Reshaping a nanobody against an HTH LytTR-type domain

The starting design is a 115-residue nanobody (VHH) modelled against an HTH LytTR-type domain-containing protein from Paenibacillus. All structures and outcomes here are computed predictions, and none has been measured in the laboratory.

Target sequence: MQLSVTRDVEGKSGFCSVSIDDIVFIEFDRILNRLYVHTIDNIYYTMGTLKYFVEGLNGCGYDFRLVDRNNAVHLLKIKRLDQKHKIAYFEEEISKKSKRCTIAYRNFDEVVTILEKLNQPVVIA

Starting nanobody: QVQLVESGGGLVQAGGSLRLSCAASGFTFDERSIAWYRQAPGKEREWVAAISRDGGYTKYADSVKGRFTISRDNAKNTVYLQMNSLKPEDTAVYYCYVDLPYEYWGQGTQVTVSA

Backbone model:
Amino acid sequence: MQLSVTRDVEGKSGFCSVSIDDIVFIEFDRILNRLYVHTIDNIYYTMGTLKYFVEGLNGCGYDFRLVDRNNAVHLLKIKRLDQKHKIAYFEEEISKKSKRCTIAYRNFDEVVTILEKLNQPVVIA
Amino acid sequence: QVQLVESGGGLVQAGGSLRLSCAASGFTFDERSIAWYRQAPGKEREWVAAISRDGGYTKYADSVKGRFTISRDNAKNTVYLQMNSLKPEDTAVYYCYVDLPYEYWGQGTQVTVSA
């Protein structure tokens, strides 16, 4: 299933498609009033609210979850959790370039519990 | 820890220019949009300008359009506000701002524009 997005904040590059299976998390930029659609290697842009997108994507059978004020994570894409800094990563081996999604401190344990119930293999460091 | 440190404020005559800097640390700077706000005495803090993470998109309040320019240098973890054609009504404390899981503000830098 595909999502229509742009390659730039203003949309001047035109619309392109991203596979929902490639999306690792969605970020809301409150300063610019934009949704950022994150894949492992790229960022794309659209408009709307995190709640709207989480409801719509989960209505299509995906597992996205609001994890802090500005982030919704694709649960089955999480491969590593940083317990100290409350960060989700989407690769087992991380680098300076790796995508990272912050999780509110009050939500972190719930995320761990949900991933256990889903039998998602996650490195917790 | 997250820190934003503004500098470059001062006293300037109307029509003059100042360049503000905001040095950032404690977060991944090139992954965040940054904004400038200002607060005049007895007034609420108001938004002035914003810049995208790569610097490719900028926004300005109507009151400063054409006079102020926001920019960033991601290699130096610094955001700038170039203020030209300054007016007495630009007198305020100027704050740098980032929105992570929480809102973070700098300590502010005073800009005073005399007639």

Numbering is sequential along each chain and follows no antibody scheme. In the binder's CDR1, R32 pairs with target E27, while S33 hydrogen-bonds to target D29 and Y36. Binder S33, A35 and Y97 gather around target I31. In CDR2, R53 also pairs with target E27, and Y57 rests on target V9, E10 and L32. In CDR3, D99 forms salt bridges with target R30 and R69, and E103 with R69. Each round makes replacements in the best design so far and is compared with it.

Round 1. Would you expect S33D with I34K to help this binder engage the target? Prediction: No, it should hinder engagement. In CDR1, the new aspartate keeps serine's hydrogen bond to target Y36, but loses the one to target D29 and sets a negative charge beside it. Repulsion plausibly outweighs new polar contacts elsewhere, though burying a lysine at 34 could also cost something.

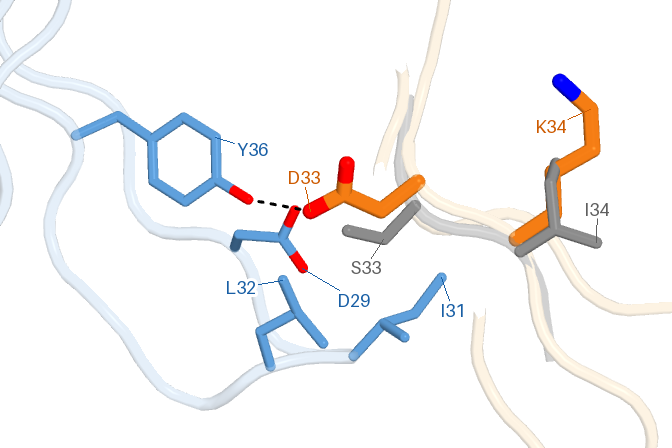
S33D and I34K near target D29, I31, L32 and Y36, with old side chains gray, new ones orange and target residues blue. In every panel, a dashed line is a polar contact in that particular model; the text counts only contacts that most of the models share.

Round 2. Is the D99Y, E103Q variant affinity-enhancing, affinity-reducing or neutral? Prediction: Affinity-reducing. Both replacements remove a negative charge from CDR3. Tyrosine still hydrogen-bonds to target R30, but the salt bridges to target R30 and R69 are gone, and glutamine finds no lasting partner. These arginines appear to favor acidic neighbors.

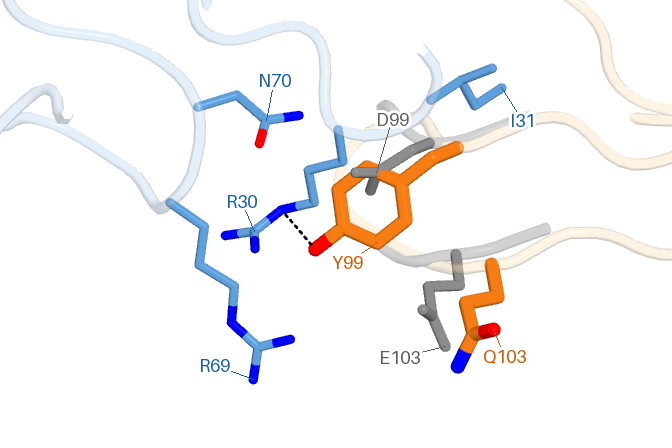
D99Y and E103Q with target R30, I31, R69 and N70.

Round 3. Does the R53H, P101Y variant bind more or less avidly than the best design so far? Prediction: Less avidly. Histidine lies against target I43, giving up arginine's salt bridge to target E27 and its contact with Y36. Tyrosine at 101, like proline, only grazes the target, so it seems to offer nothing in return.

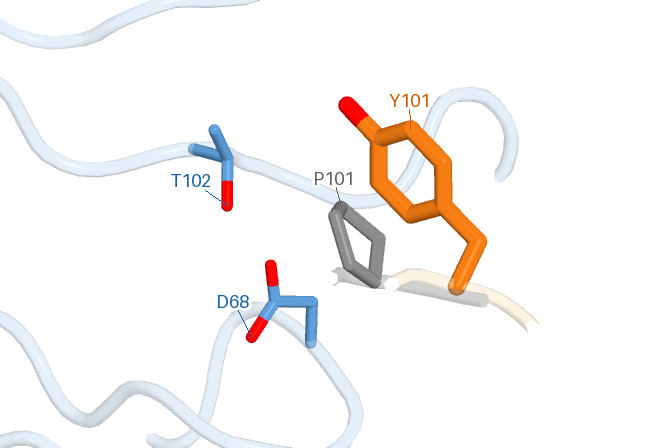
P101Y with target D68 and T102.

Round 4. Should Y57I with D99W help the binder engage? Prediction: No, it should hinder engagement severely. The model finds no reliable placement for this variant. It removes both the ring lying on target V9, E10 and L32 and the charge facing target R30 and R69, and either loss could be responsible.

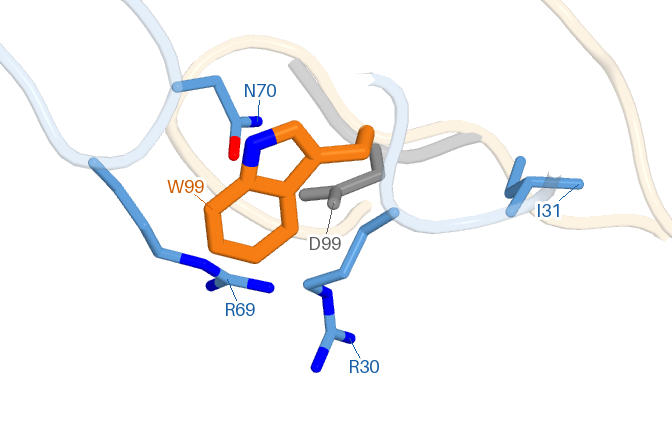
D99W laid onto the earlier design's pose, with target R30, I31, R69 and N70.

Round 5. How would you classify the effect of Y57N with D99K on affinity? Prediction: Strongly affinity-reducing. No dependable binding mode emerges. Lysine would bring positive charge to target R30 and R69, a likely source of repulsion, and asparagine offers less packing surface than tyrosine.

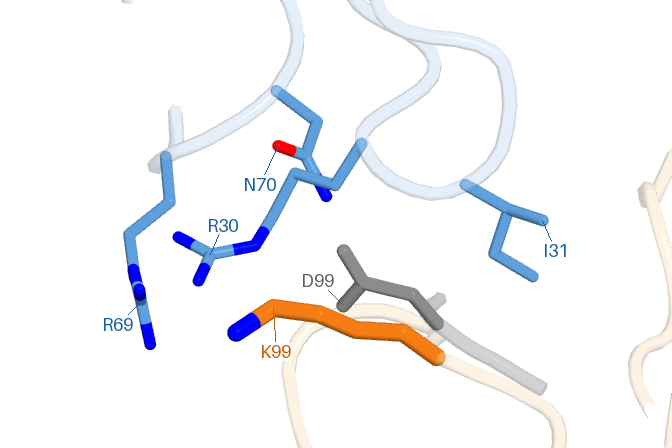
D99K with target R30, I31, R69 and N70.

Round 6. Does the R32K, P101N variant bind more or less avidly? Prediction: More avidly, and it becomes the best design so far. Lysine preserves the salt bridge to target E27. Where proline hardly met the target, asparagine hydrogen-bonds to target D68, T102 and the N70 backbone, although binder L100 loses its bond to N70. An amide can both donate and accept hydrogen bonds, making N101 the likelier contributor, but the replacements are not tested separately.

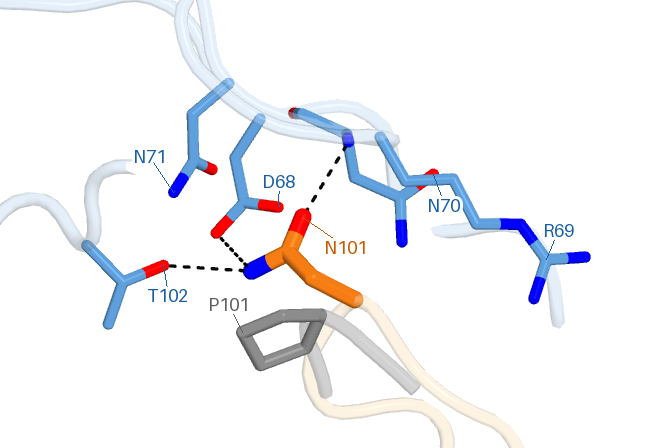
P101N with target D68, R69, N70, N71 and T102.

Round 7. Would you expect S33K with R53K to help engagement? Prediction: No, it should hinder it greatly. The complex cannot be modelled with confidence. Lysine keeps the charge at 53, but is probably too long for the space serine occupies among target D29, I31, L32 and Y36.

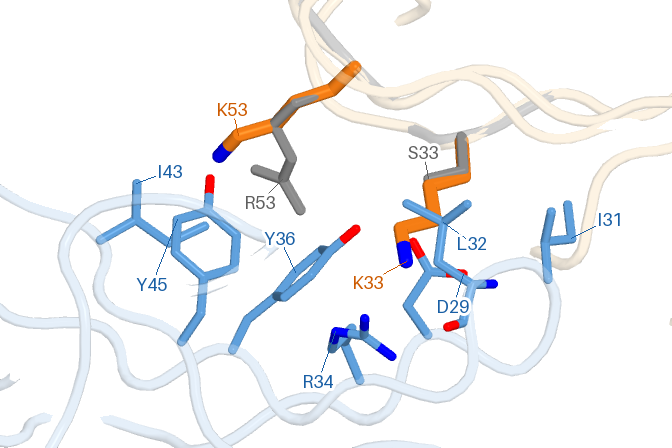
S33K and R53K laid onto the earlier design's pose, near target D29, I31, L32, R34 and Y36.

Round 8. Is Y57G with N101R affinity-enhancing, affinity-reducing or neutral? Prediction: About neutral, so neither is kept. Glycine gives up most of the packing at 57, and binder E103 loses its salt bridge to target R69. Arginine trades asparagine's hydrogen bonds for others, reaching target Y105 and the backbone of H85 and K86. Gains may be offsetting losses, and Y57 appears dispensable in this combination.

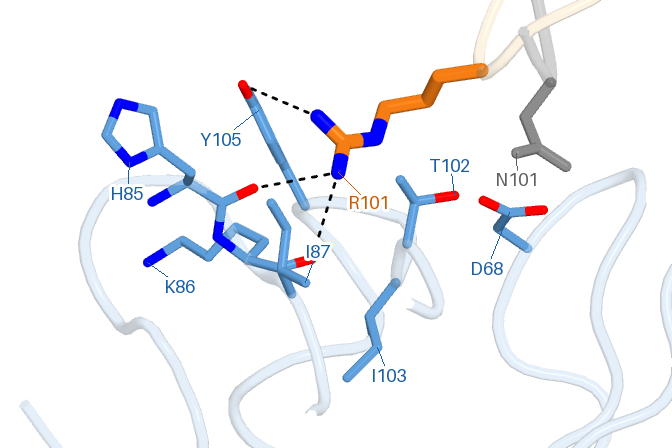
N101R with target D68, H85, K86, T102 and Y105.

Round 9. Does the S33M, Y57E variant bind more or less avidly? Prediction: Far less avidly. The model settles on no trustworthy arrangement. Methionine lacks the hydroxyl that bonds to target D29 and Y36 and may crowd them, while glutamate would place a like charge near target E10.

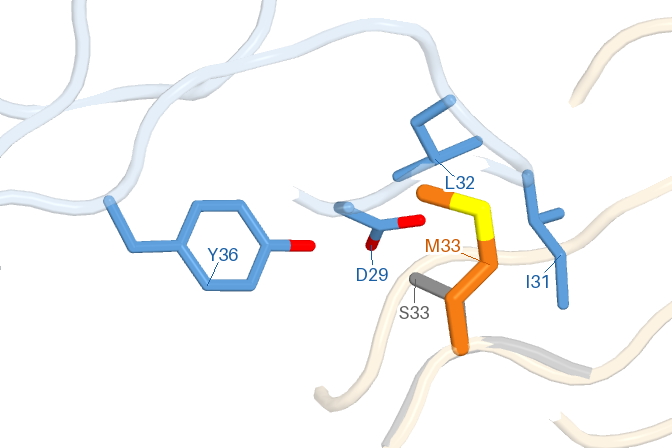
S33M laid onto the earlier design's pose, with target D29, I31, L32 and Y36.

Round 10. Should S33T with I34T help the binder engage? Prediction: No, engagement seems unaffected, and the design stays as it is. Threonine at 33 reproduces serine's hydrogen bonds to target D29 and Y36 and its packing against I31 and L32. Position 34 had little contact to lose. A small side chain with a hydroxyl seems to be what 33 needs.

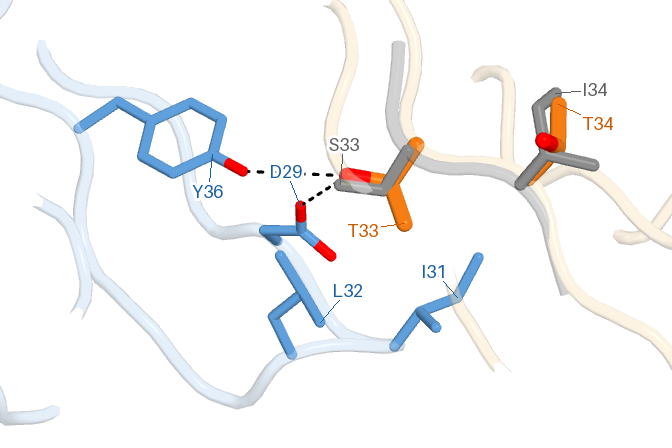
S33T and I34T near target D29, I31, L32 and Y36.

Round 11. How would you classify N101S with Y102P? Prediction: Affinity-reducing. Serine appears too short to make asparagine's hydrogen bonds to target D68, N70 and T102. Proline, like the tyrosine before it, only brushes target R69, but may reshape CDR3: binder E103 switches its salt bridge from target R69 to R30.

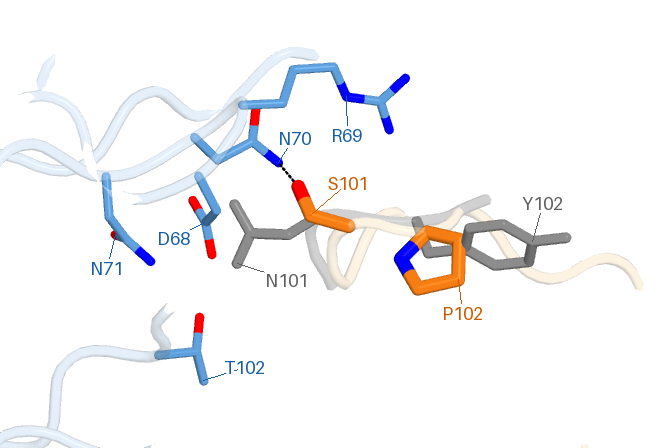
N101S and Y102P with target D68, R69, N70, N71 and T102.

Round 12. Does the Y97F, D99L variant bind more or less avidly? Prediction: Much less avidly. No credible complex is obtained. Phenylalanine keeps a ring that could cover target I31, so suspicion falls more on leucine, which can neither pair with target R30 nor hydrogen-bond to N70 as aspartate does.

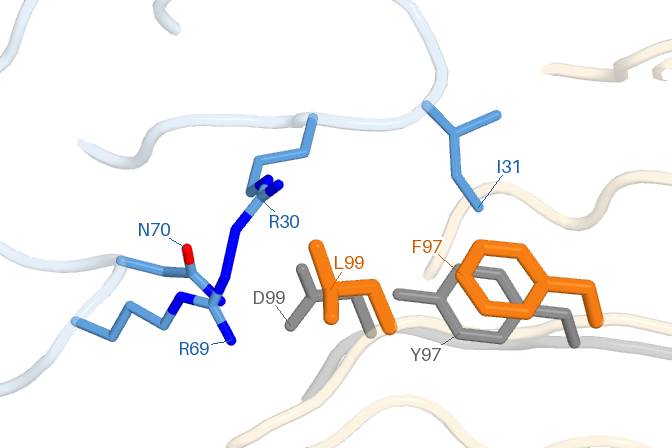
D99L and Y97F with target R30, I31, R69 and N70.

Round 13. Would you expect Y102E with E103D to help engagement? Prediction: Yes, it should help, and both are carried forward. The shorter acid at 103 pairs with target R30 as well as R69. Glutamate at 102 remains at the fringe of R69, though its charge may suit this basic patch. Together these changes seem to outweigh binder N101 losing its hydrogen bond to target D68.

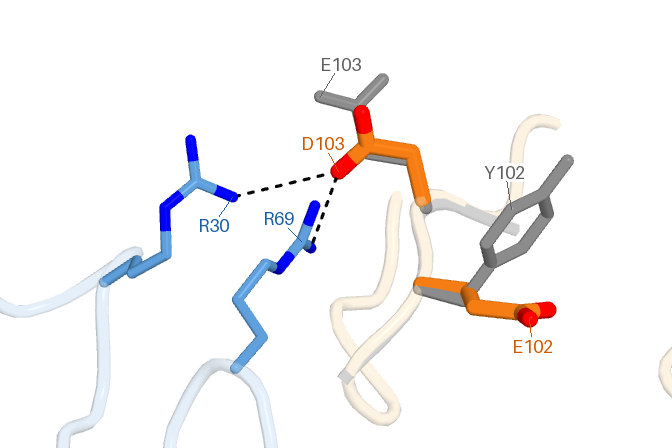
E103D and Y102E with target R30 and R69.

Round 14. Is K59H with D103Q affinity-enhancing, affinity-reducing or neutral? Prediction: Affinity-reducing. Neutral glutamine forfeits the salt bridges to target R30 and R69, even as binder N101 regains its bond to target D68. Position 59 in CDR2 goes from marginal contact to none, so the lost charge at 103 is the likelier cause.

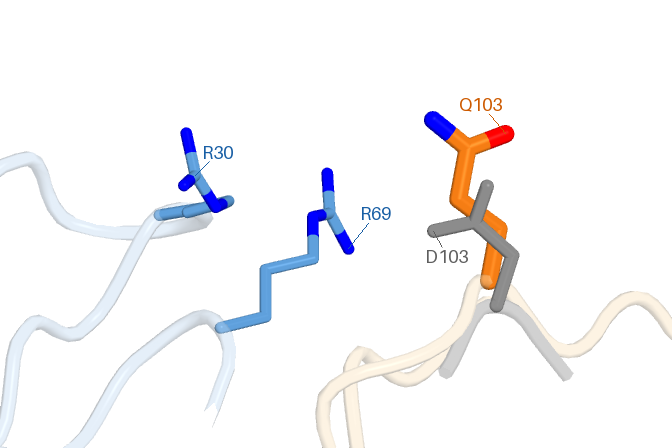
D103Q with target R30 and R69.

Round 15. Does the I51L, D99Q variant bind more or less avidly? Prediction: Far less avidly. Glutamine hydrogen-bonds to target N70 and the R30 backbone but forms no salt bridge, and binder N101 loses its bonds to target N70 and T102. Position 51 in CDR2 is scarcely in contact either way. Polarity alone seems a poor substitute for charge at 99.

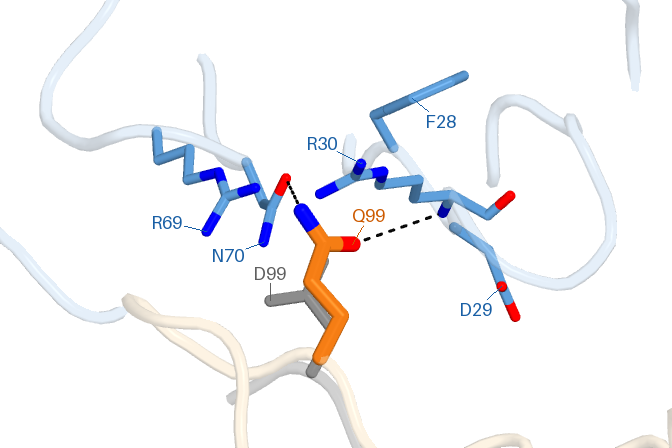
D99Q with target D29, R30, R69 and N70.

Round 16. Should R53Q with K59R help the binder engage? Prediction: No, engagement seems about the same, and neither is kept. By now binder R53 only skims target I43, so it has no salt bridge to lose. Glutamine adds a hydrogen bond to target Y36 without evident benefit, and arginine at 59 makes no stable contact.

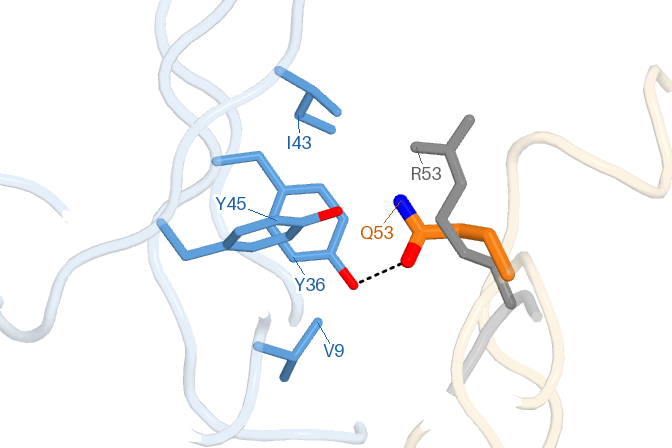
R53Q with target V9, Y36, I43 and Y45.

Round 17. How would you classify D99N with N101S? Prediction: Affinity-reducing. Asparagine at 99 keeps aspartate's shape and its hydrogen bond to target N70, but not the salt bridges to R30 and R69. Serine at 101 drops the bonds to target N70 and T102. Both losses probably matter.

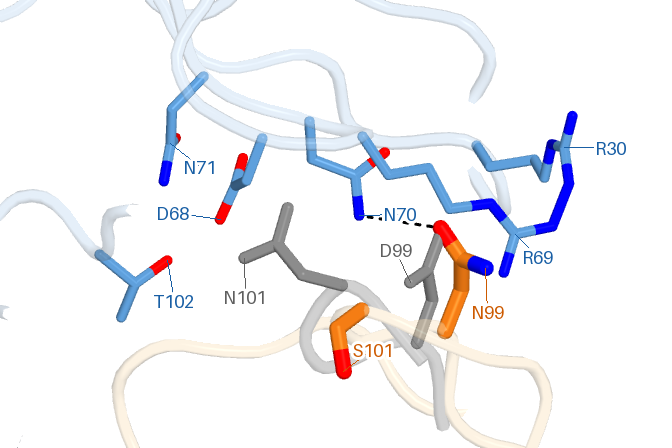
D99N and N101S with target R30, D68, R69, N70 and T102.

Round 18. Does the I51G, D99Y variant bind more or less avidly? Prediction: Much less avidly. Tyrosine again trades salt bridges for a hydrogen bond to target R30 and some packing, and binder D103 also loses its pairing with R30. Glycine removes little contact but may loosen the nanobody's core, which could explain a steeper drop than in round 2.

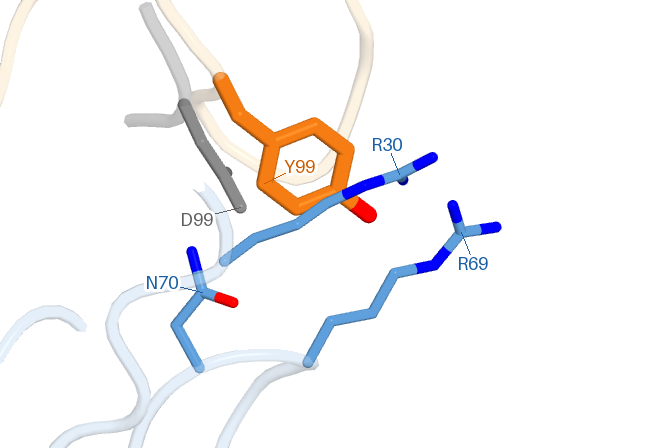
D99Y with target R30, R69 and N70.

Round 19. Would you expect K59F with Y97V to help engagement? Prediction: No, it should hinder it greatly. Valine loses tyrosine's hydrogen bond to target R30 and most of its cover over I31. Phenylalanine settles against target E10 and L32, but binder Y57 loses its hold on L32, so the new ring may merely displace existing packing.

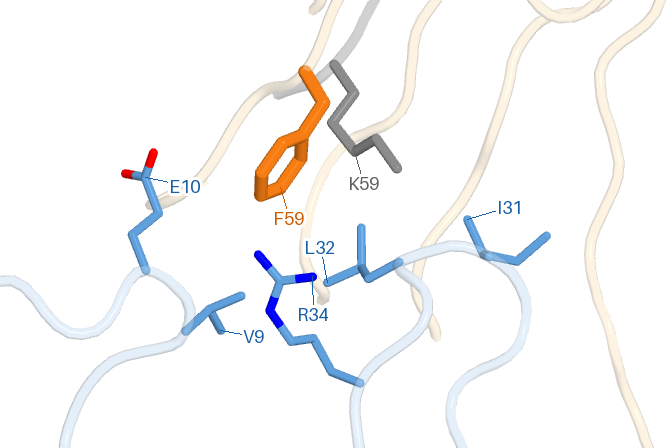
K59F with target V9, E10, I31, L32 and R34.

The best design overall comes from round 13 and carries R32K, P101N, Y102E and E103D. It is predicted to bind far better than the start, with a confidently modelled interface.

Final nanobody: QVQLVESGGGLVQAGGSLRLSCAASGFTFDEKSIAWYRQAPGKEREWVAAISRDGGYTKYADSVKGRFTISRDNAKNTVYLQMNSLKPEDTAVYYCYVDLNEDYWGQGTQVTVSA

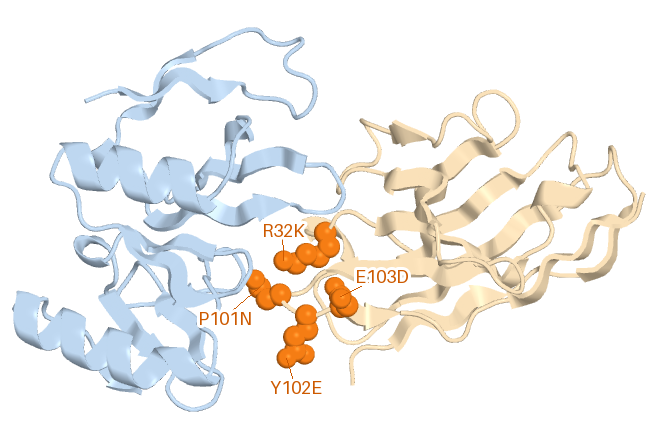
The whole final complex, with the target pale blue, the binder pale orange and side chains that differ from the start as orange spheres.

What does this target want from a binder? The predictions favor an acidic CDR3 facing target R30 and R69, with aspartate at 99 and 103. Every variant lacking D99 fares worse, though each also carries another replacement. At 101 they favor a polar side chain long enough to hydrogen-bond, such as asparagine reaching target N70 and T102.

In CDR1 they favor serine or threonine at 33 for target D29 and Y36, flanked by a positive residue at 32 for target E27. Binder E31 also pairs with target R100 in the final model. Binder A35 and Y97 cover target I31, and Y57 covers target V9, E10 and L32, although one combination tolerates its removal.

The predictions argue against neutral or positive residues at 99, glutamine at 103, bulky or charged residues at 33, serine at 101 and a small side chain at 97.